The target is small ribosomal subunit protein bS16 from Xylella fastidiosa.

Target sequence: MVKIRLTRGGAKKRPFYQIIVTDSRNKRDGRNIERVGHYNPVAQGAESRVVLNMARVEHWVRNGAQLTDKVRSLLKEVSKTQATAA

Starting nanobody sequence: QGQLVESGGGLVQPGGSLRLSCADAGDISSGAFYAWYRQAPGKERELVARILLGIIIYYADFVKGRFTISRDNAKSTLYLQMNSLKPEDTAMYYCARQLFGAGIVLDGYWGQGTRVTVSA

Predicted complex (target, then binder):
Amino acid sequence: MVKIRLTRGGAKKRPFYQIIVTDSRNKRDGRNIERVGHYNPVAQGAESRVVLNMARVEHWVRNGAQLTDKVRSLLKEVSKTQATAA
Amino acid sequence: QGQLVESGGGLVQPGGSLRLSCADAGDISSGAFYAWYRQAPGKERELVARILLGIIIYYADFVKGRFTISRDNAKSTLYLQMNSLKPEDTAMYYCARQLFGAGIVLDGYWGQGTRVTVSA
Repeated sequence: MVKIRLTRGGAKKRPFYQIIVTDSRNKRDGRNIERVGHYNPVAQGAESRVVLNMARVEHWVRNGAQLTDKVRSLLKEVSKTQATAA
Repeated sequence: QGQLVESGGGLVQPGGSLRLSCADAGDISSGAFYAWYRQAPGKERELVARILLGIIIYYADFVKGRFTISRDNAKSTLYLQMNSLKPEDTAMYYCARQLFGAGIVLDGYWGQGTRVTVSA
């Protein structure tokens, strides 16, 4: 029922996604529960492609939230990132 | 502040198996990666395997299906099952807790390491 998913928030030619926690049972309210990050598929230069509050993501996953396929793919991308030396 | 304590290292023949354990003796922080690294004498420390949220797993290419990372959340323990061990796997093995922020992975804590020796 509770899901972590993407919602489009960018301009027509510049897609930009919020990563949000939603309750899929009640679309009438239209509200998300929490914004936990963003995804910029066209990020350039110093822009971050994926930003996530991983502590909040873990909280919701522990409480039974489901990950959409796209969010799962983003987490897999993050898990491949090598640690930056101090 | 947590402490990571590795165990399960030892001397083993080529082709043998070992299971490394890492006890997380400190507070369990949300959103952490748990990883195994290794460092052979004279070489830089290298990532062996990483697990995120208990469900997203990465292995270095040299693992080639020989090692399996897992985490028992009830026991707050990270494992590395190592099979088909080779002399080149000889190294000090460290577990680490790492954090993700602003698009990068940052070091958190490291254990003291457990020695693995694969003797030909």

All structures here are computed, and every effect on binding is a prediction rather than a measurement.

## Trial 1

Q: In the starting binder, the first parent sequence, Leu52 in CDR2 rests against target Met54 and Leu75. Val105 in CDR3 touches target Thr81 and Ala83 and shares a backbone hydrogen bond with target Thr84. Does Leu52Asn/Val105Ile confer improved recognition of the target?

A: No, predicted recognition worsens, and the parent sequence stays. No reliable complex emerges, possibly because polar asparagine suits the hydrophobic patch poorly.

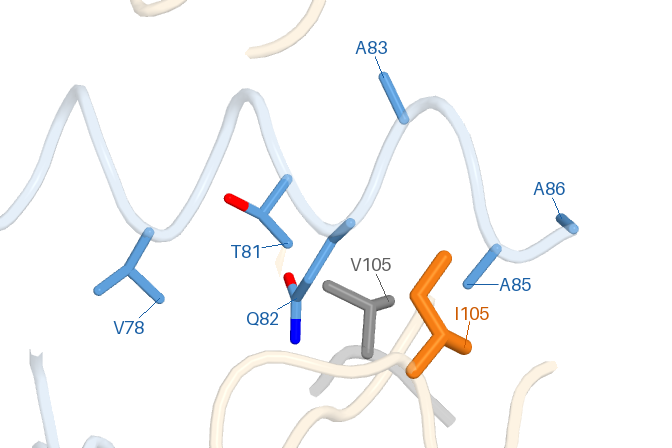
Val105Ile (old side chain gray, new orange) with target Val78, Thr81, Gln82 and Ala83 (blue). In every panel, a dashed line is a polar contact in that particular model; only those that persist from model to model count as bonds in the text.

## Trial 2

Q: Consider Leu52Ile/Val105Ile, which replaces the same two residues, facing target Met54 and Leu75, and target Thr81, Ala83 and Thr84. Does it raise, lower, or preserve binding?

A: It raises predicted binding and becomes the parent sequence. Ile52 meets target Ser79, while Ile105 touches target Val78 and Ala83 and keeps the backbone bond. Binder Phe33 and Leu53 gain contact with target Met54. Both trials include Val105Ile, so isoleucine outperforms asparagine at position 52, probably by staying hydrophobic. The gain over the start could come from either mutation.

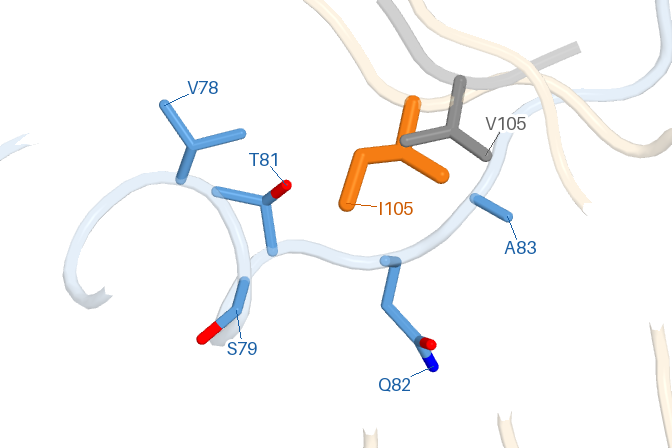
Val105Ile with target Val78, Ser79, Thr81 and Ala83.

## Trial 3

Q: Binder Phe100 in CDR3 nestles among target Val50, Leu52, Met54 and Val78. Does Phe100Tyr render the binder less effective?

A: No; it is predicted to be about equally effective, and the parent sequence is kept. Tyr100 retains most of the packing and hydrogen-bonds to the backbone of target Val50. That bond may only repay the cost of taking the hydroxyl out of water.

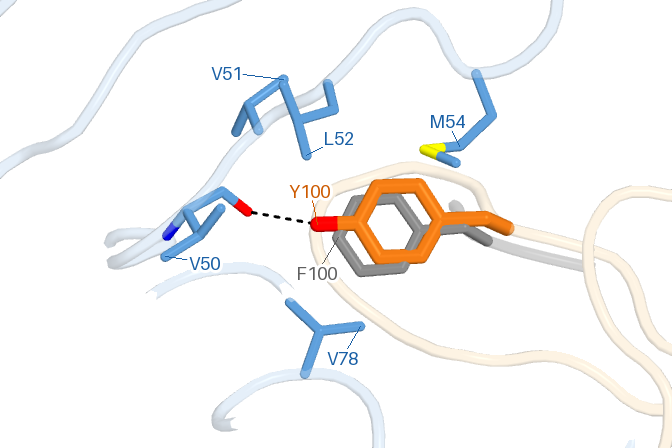
Phe100Tyr with target Val50, Leu52, Met54 and Val78.

## Trial 4

Q: In CDR2, Ile57 grazes target Lys76, and Tyr58 lies against target Ser79 and Lys80. Does Ile57Thr/Tyr58His confer improved recognition?

A: Yes, predicted recognition improves, and both mutations are carried forward. His58 keeps the tyrosine's partners, while the Thr57 backbone hydrogen-bonds to target Lys76. This may secure CDR2 against the target helix, though neither mutation is tested alone.

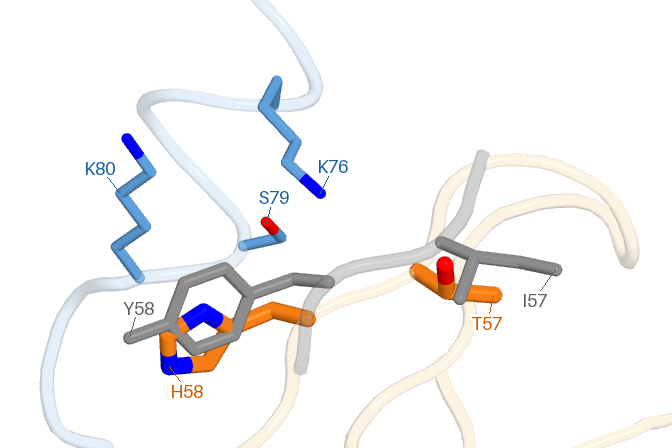
Ile57Thr/Tyr58His with target Lys76, Ser79 and Lys80.

## Trial 5

Q: Consider His58Glu/Gly103His. Binder His58 contacts target Ser79 and Lys80, and Gly103 in CDR3 skims target Ser48 and Val50. Does the pair raise, lower, or preserve binding?

A: It lowers predicted binding sharply and is dropped. Binder Glu58 touches target Lys76 and forms a salt bridge with target Lys80, and His103 bonds to the backbone of target Ala85. However, the binder shifts, losing the hydrogen bonds made by its Arg50 and Thr57. Those losses probably outweigh the gains.

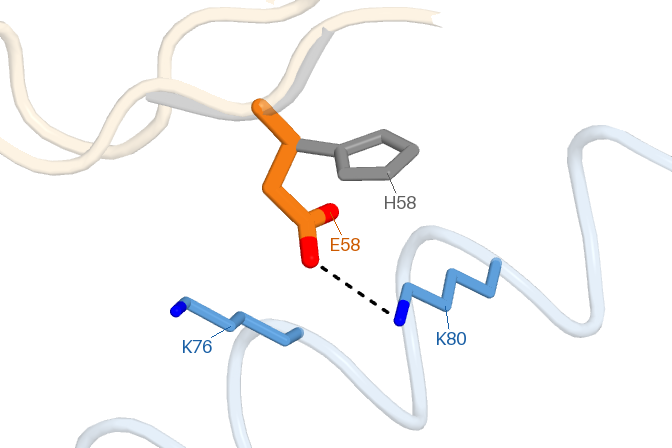
His58Glu with target Lys76 and Lys80, the old binder overlaid on the new pose.

## Trial 6

Q: Arg50 in CDR2 hydrogen-bonds to the backbone of target Ser79 and Thr81, and Leu106 in CDR3 leans on target Thr84. Does Arg50Asn/Leu106Asp render the binder less effective?

A: Yes, far less effective by prediction, so the parent sequence stands. The binder cannot be placed with confidence. Asparagine is probably too short to make arginine's bonds, although the new aspartate may also hurt.

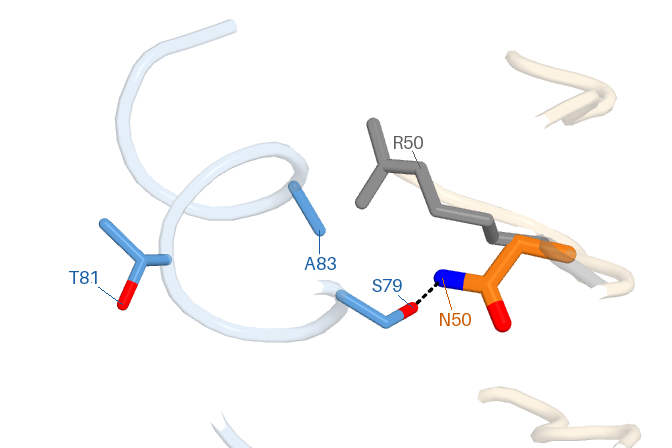
Arg50Asn with target Ser79, Thr81 and Ala83.

## Trial 7

Q: Ile104 in CDR3 only brushes target Thr84. Does Ile104Arg confer improved recognition?

A: No; predicted recognition is essentially unaffected, and isoleucine stays. Arg104 makes fuller contact with target Thr84, but this position seems exposed enough to accept a charge without gaining much.

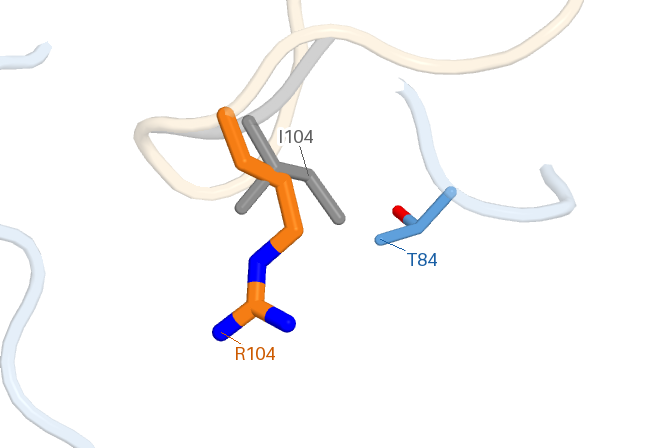
Ile104Arg with target Thr84.

## Trial 8

Q: Consider Ile56Val/Gly103Asn. Ile56 in CDR2 sits against target Arg72, Leu75 and Lys76, while Gly103 lightly touches target Ser48 and Val50. Does binding rise, fall, or hold?

A: Predicted binding falls steeply, with no dependable pose, and neither mutation is kept. Valine may leave a gap against the helix, and asparagine may crowd the glycine site. This trial cannot separate the two.

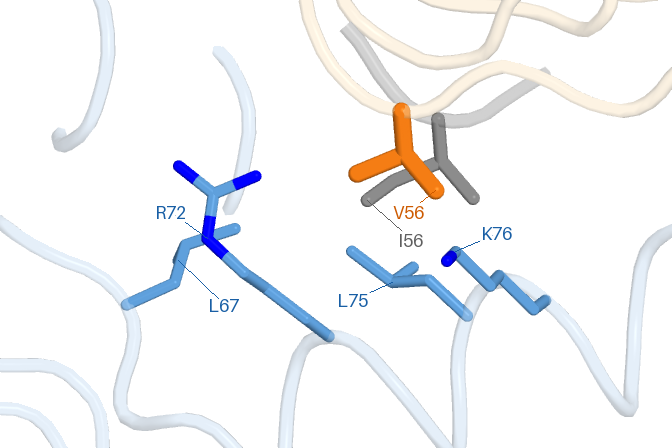
Ile56Val with target Leu67, Arg72, Leu75 and Lys76.

## Trial 9

Q: Does Ile56Lys, replacing only that isoleucine beside target Arg72, Leu75 and Lys76, render the binder less effective?

A: Yes, it is predicted to be much less effective, and Ile56 stays. No convincing complex forms. Lysine would bring a positive charge next to two basic target residues and cover the leucine poorly, which plausibly explains the loss.

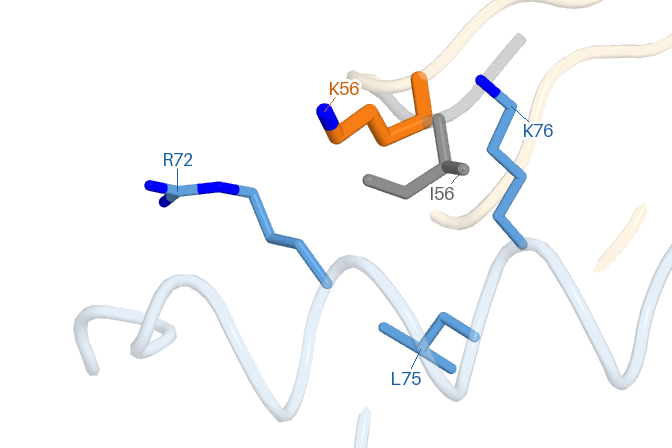
Ile56Lys with target Arg72, Leu75 and Lys76.

## Trial 10

Q: Binder Arg50 bonds to the backbone of target Ser79 and Thr81, and Phe100 covers target Met54 and Val78. Does Arg50Tyr/Phe100Val confer improved recognition?

A: No, predicted recognition worsens greatly, and the pair is discarded. The binder's placement becomes uncertain. Tyrosine probably cannot reproduce arginine's bonds, and valine would fill less of the hydrophobic patch. Either could be responsible.

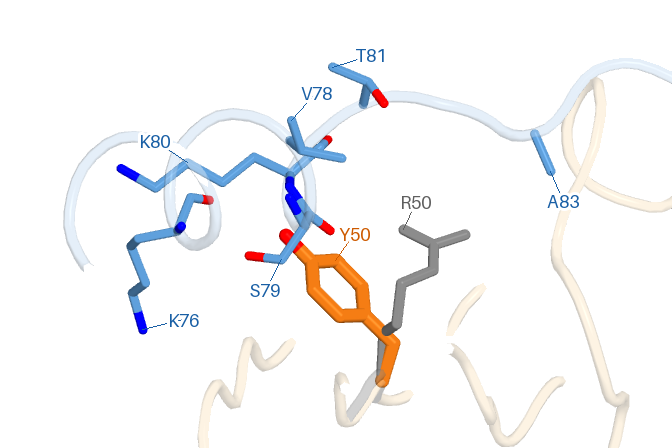
Arg50Tyr with target Ser79, Lys80 and Thr81, the variant overlaid on the earlier pose.

## Trial 11

Q: Consider Ser30Leu/Gly103Tyr. Ser30 in CDR1 has glancing contact with target Glu58 and Arg62, as Gly103 does with target Ser48 and Val50. Does the pair raise, lower, or preserve binding?

A: It lowers predicted binding severely, leaving the parent sequence in place. There is no trustworthy pose to inspect. A bulky ring may not fit at position 103, though leucine beside charged residues could contribute.

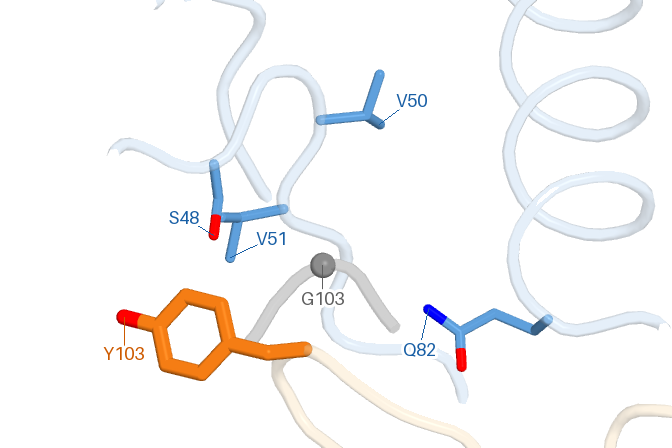
Gly103Tyr with target Ser48, Val50, Val51 and Gln82.

## Trial 12

Q: Leu53 in CDR2 presses against target Met54, Val57 and Glu58. Does Leu53Ile render the binder less effective?

A: No, it is predicted to be more effective and becomes the parent sequence. Ile53 keeps target Val57 and Glu58 but leaves target Met54, while binder Ile55 reaches target Val61. Some contacts in the other loops shift or disappear. Branching closer to the backbone may seat CDR2 better on this helix.

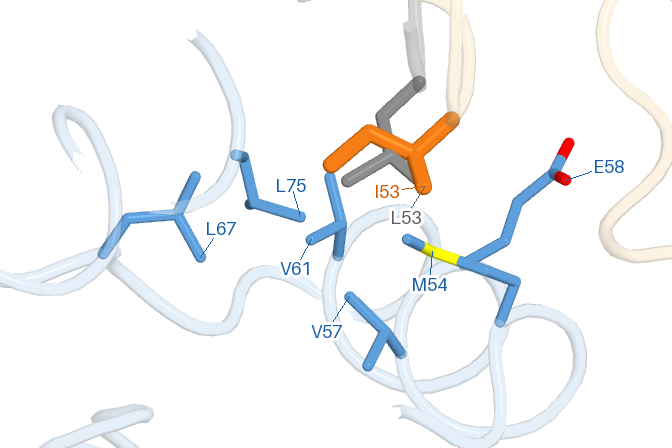
Leu53Ile with target Met54, Val57, Glu58 and Val61.

## Trial 13

Q: Binder Gly103 now just reaches target Ser48, Val50 and Thr81. Does Gly103Ile confer improved recognition?

A: No, predicted recognition is far worse, and glycine stays. This mutation alone leaves the binder without a credible pose. The position probably lacks room for a side chain, or needs a backbone shape that favors glycine.

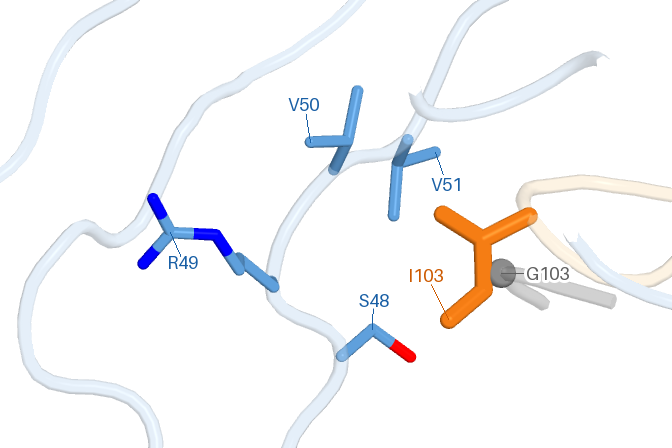
Gly103Ile with target Ser48, Arg49, Val50 and Val51.

## Trial 14

Q: Consider Phe100Tyr/Gly108Ala in CDR3. Phe100 contacts target Met54 and Val78, while Gly108 has no lasting partner on the target. Does the pair raise, lower, or preserve binding?

A: It roughly preserves predicted binding and is not adopted. Tyr100 again bonds to the backbone of target Val50, and Ala108 makes no steady contact. Binder Ile53 gains target Leu75, but Asp107 loses its backbone bond to target Thr84, so the changes may cancel.

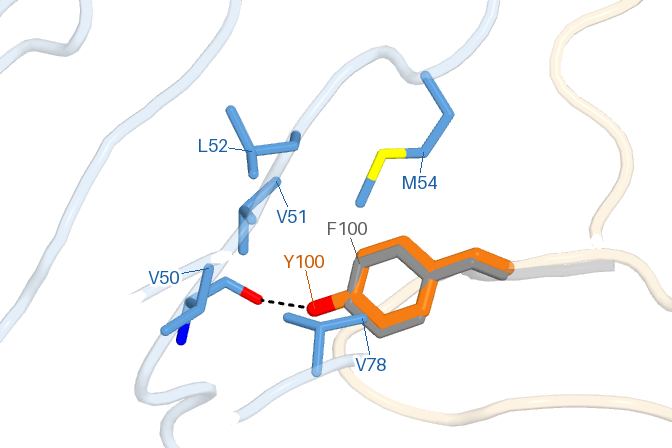
Phe100Tyr with target Val50, Met54 and Val78.

## Trial 15

Q: Binder His58 rests on target Ser79 and Lys80, and Gly103 grazes target Ser48, Val50 and Thr81. Does His58Tyr/Gly103Leu render the binder less effective?

A: Yes, predicted binding is far weaker, with no reliable complex, and the parent sequence remains. Earlier designs accommodate Tyr58, whereas every variant replacing Gly103 fares badly, so leucine is the likelier cause.

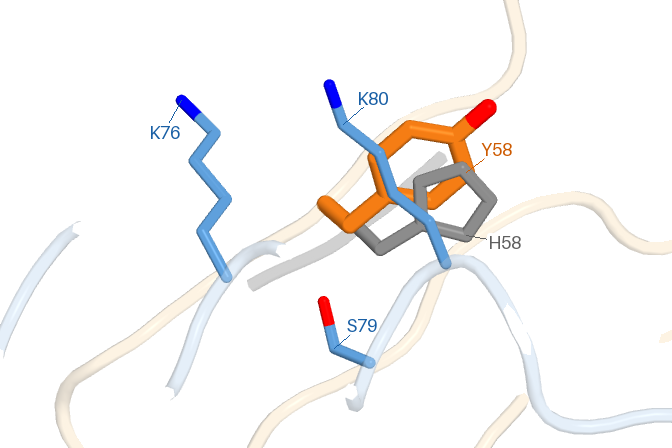
His58Tyr with target Lys76, Ser79 and Lys80.

## Trial 16

Q: Phe33 in CDR1 lies over target Met54 and Val78, and Leu106 touches target Thr84. Does Phe33Tyr/Leu106Ile confer improved recognition?

A: No, predicted recognition worsens greatly, and both are dropped. Tyr33 keeps the same partners, but Ile106 only brushes target Ala83, and binder Ile105 and Asp107 lose their backbone bonds to target Thr84. Isoleucine may disturb that pairing, or the added hydroxyl may be costly in a hydrophobic site.

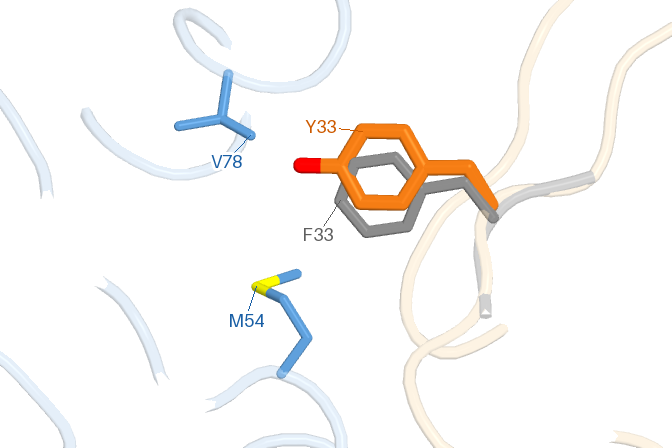
Phe33Tyr with target Met54 and Val78.

## Trial 17

Q: Consider Leu106Lys, which changes only the leucine resting on target Thr84. Does it raise, lower, or preserve binding?

A: It approximately preserves predicted binding, and Leu106 stays. Lys106 makes only faint contact with target Thr84, suggesting that side-chain packing here contributes little.

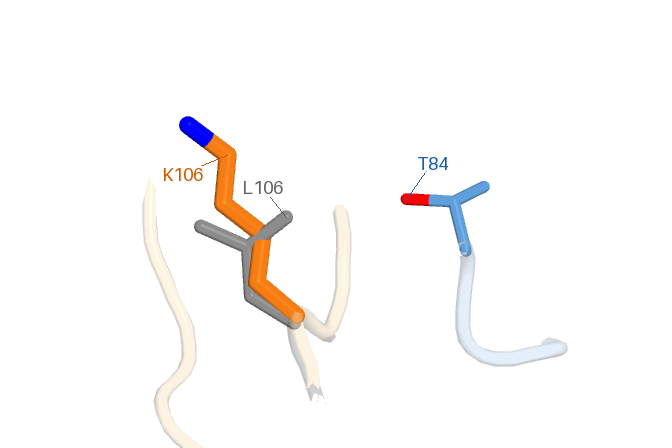
Leu106Lys with target Thr84.

## Trial 18

Q: In CDR3, Phe100 covers target Met54 and Val78, while Gly101 has no persistent target contact. Does Phe100Tyr/Gly101Ile render the binder less effective?

A: No, it is predicted to be more effective, and both mutations join the parent sequence. Tyr100 bonds to the backbone of target Val50 and Ile53 gains target Leu75, but both also happen in trial 14 without benefit. Ile101 finds no steady partner, so the contacts do not fully explain the gain. It may stiffen the loop, alone or together with Tyr100.

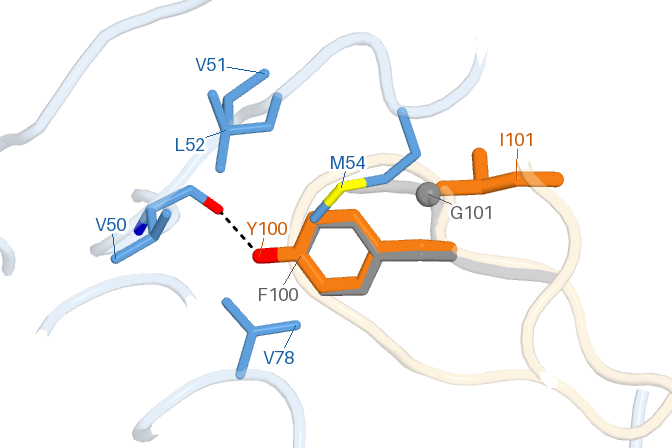
Phe100Tyr/Gly101Ile with target Val50, Leu52, Met54 and Val78.

## Trial 19

Q: Ser29 in CDR1 skims target Glu58, while Ile105 contacts target Thr81 and Ala83 and pairs with the backbone of target Thr84. Does Ser29Glu/Ile105Gly confer improved recognition?

A: No, predicted recognition worsens, and the parent sequence holds. Glu29 gains a hydrogen bond to target His59 and a salt bridge with target Arg62. Gly105, however, loses the backbone bond and only grazes target Thr81 and Gln82. The loosened CDR3 probably costs more than the new polar contacts return.

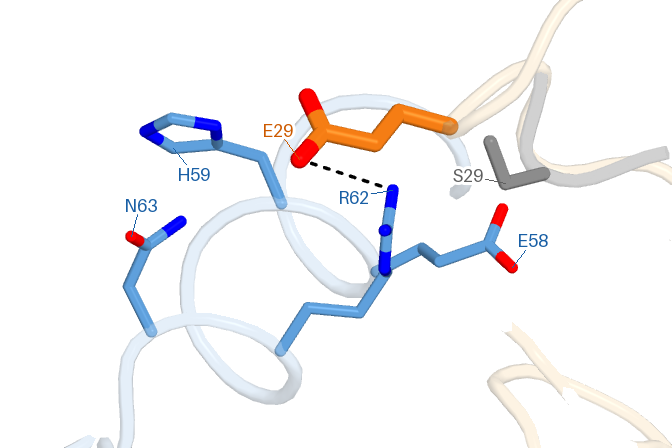
Ser29Glu with target Glu58, His59 and Arg62.

## What the predictions favor

The best design comes from trial 18 and is predicted to bind far better than the start, with a confidently modelled interface. It carries Leu52Ile/Leu53Ile/Ile57Thr/Tyr58His/Phe100Tyr/Gly101Ile/Val105Ile.

Final sequence: QGQLVESGGGLVQPGGSLRLSCADAGDISSGAFYAWYRQAPGKERELVARIIIGIITHYADFVKGRFTISRDNAKSTLYLQMNSLKPEDTAMYYCARQLYIAGIILDGYWGQGTRVTVSA

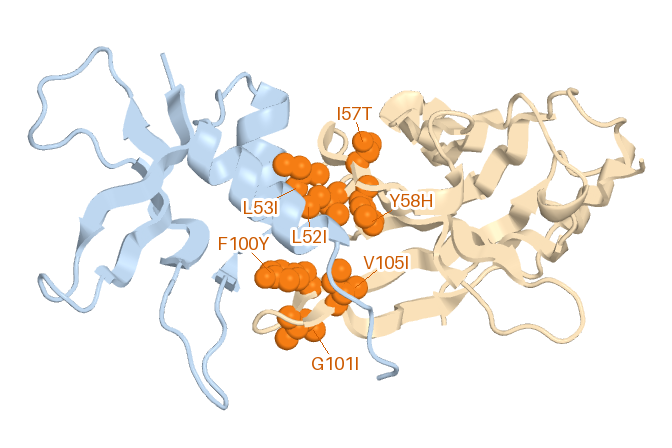
The final complex, with the target pale blue, the binder pale orange and side chains that differ from the start as orange spheres.

The predictions favor a hydrophobic center, with binder Phe33 and an aromatic residue at 100 over target Met54 and Val78, and isoleucines at binder positions 52, 53 and 56 around target Leu75. Tyr100 appears in an improved design only alongside Ile101.

Around that center they favor hydrogen bonds involving backbone atoms. The binder's long Arg50 reaches target Ser79 and Thr81, Thr57 (introduced with His58) holds target Lys76, and Ile105 and Asp107 pair with target Thr84. Binder positions 104 and 106 tolerate a positive charge.

They argue against replacing Gly103 and against putting asparagine at 52 or lysine at 56. Paired mutations also suggest keeping Arg50 and a hydrophobic side chain at 105, and avoiding new salt bridges that come at the expense of existing backbone bonds.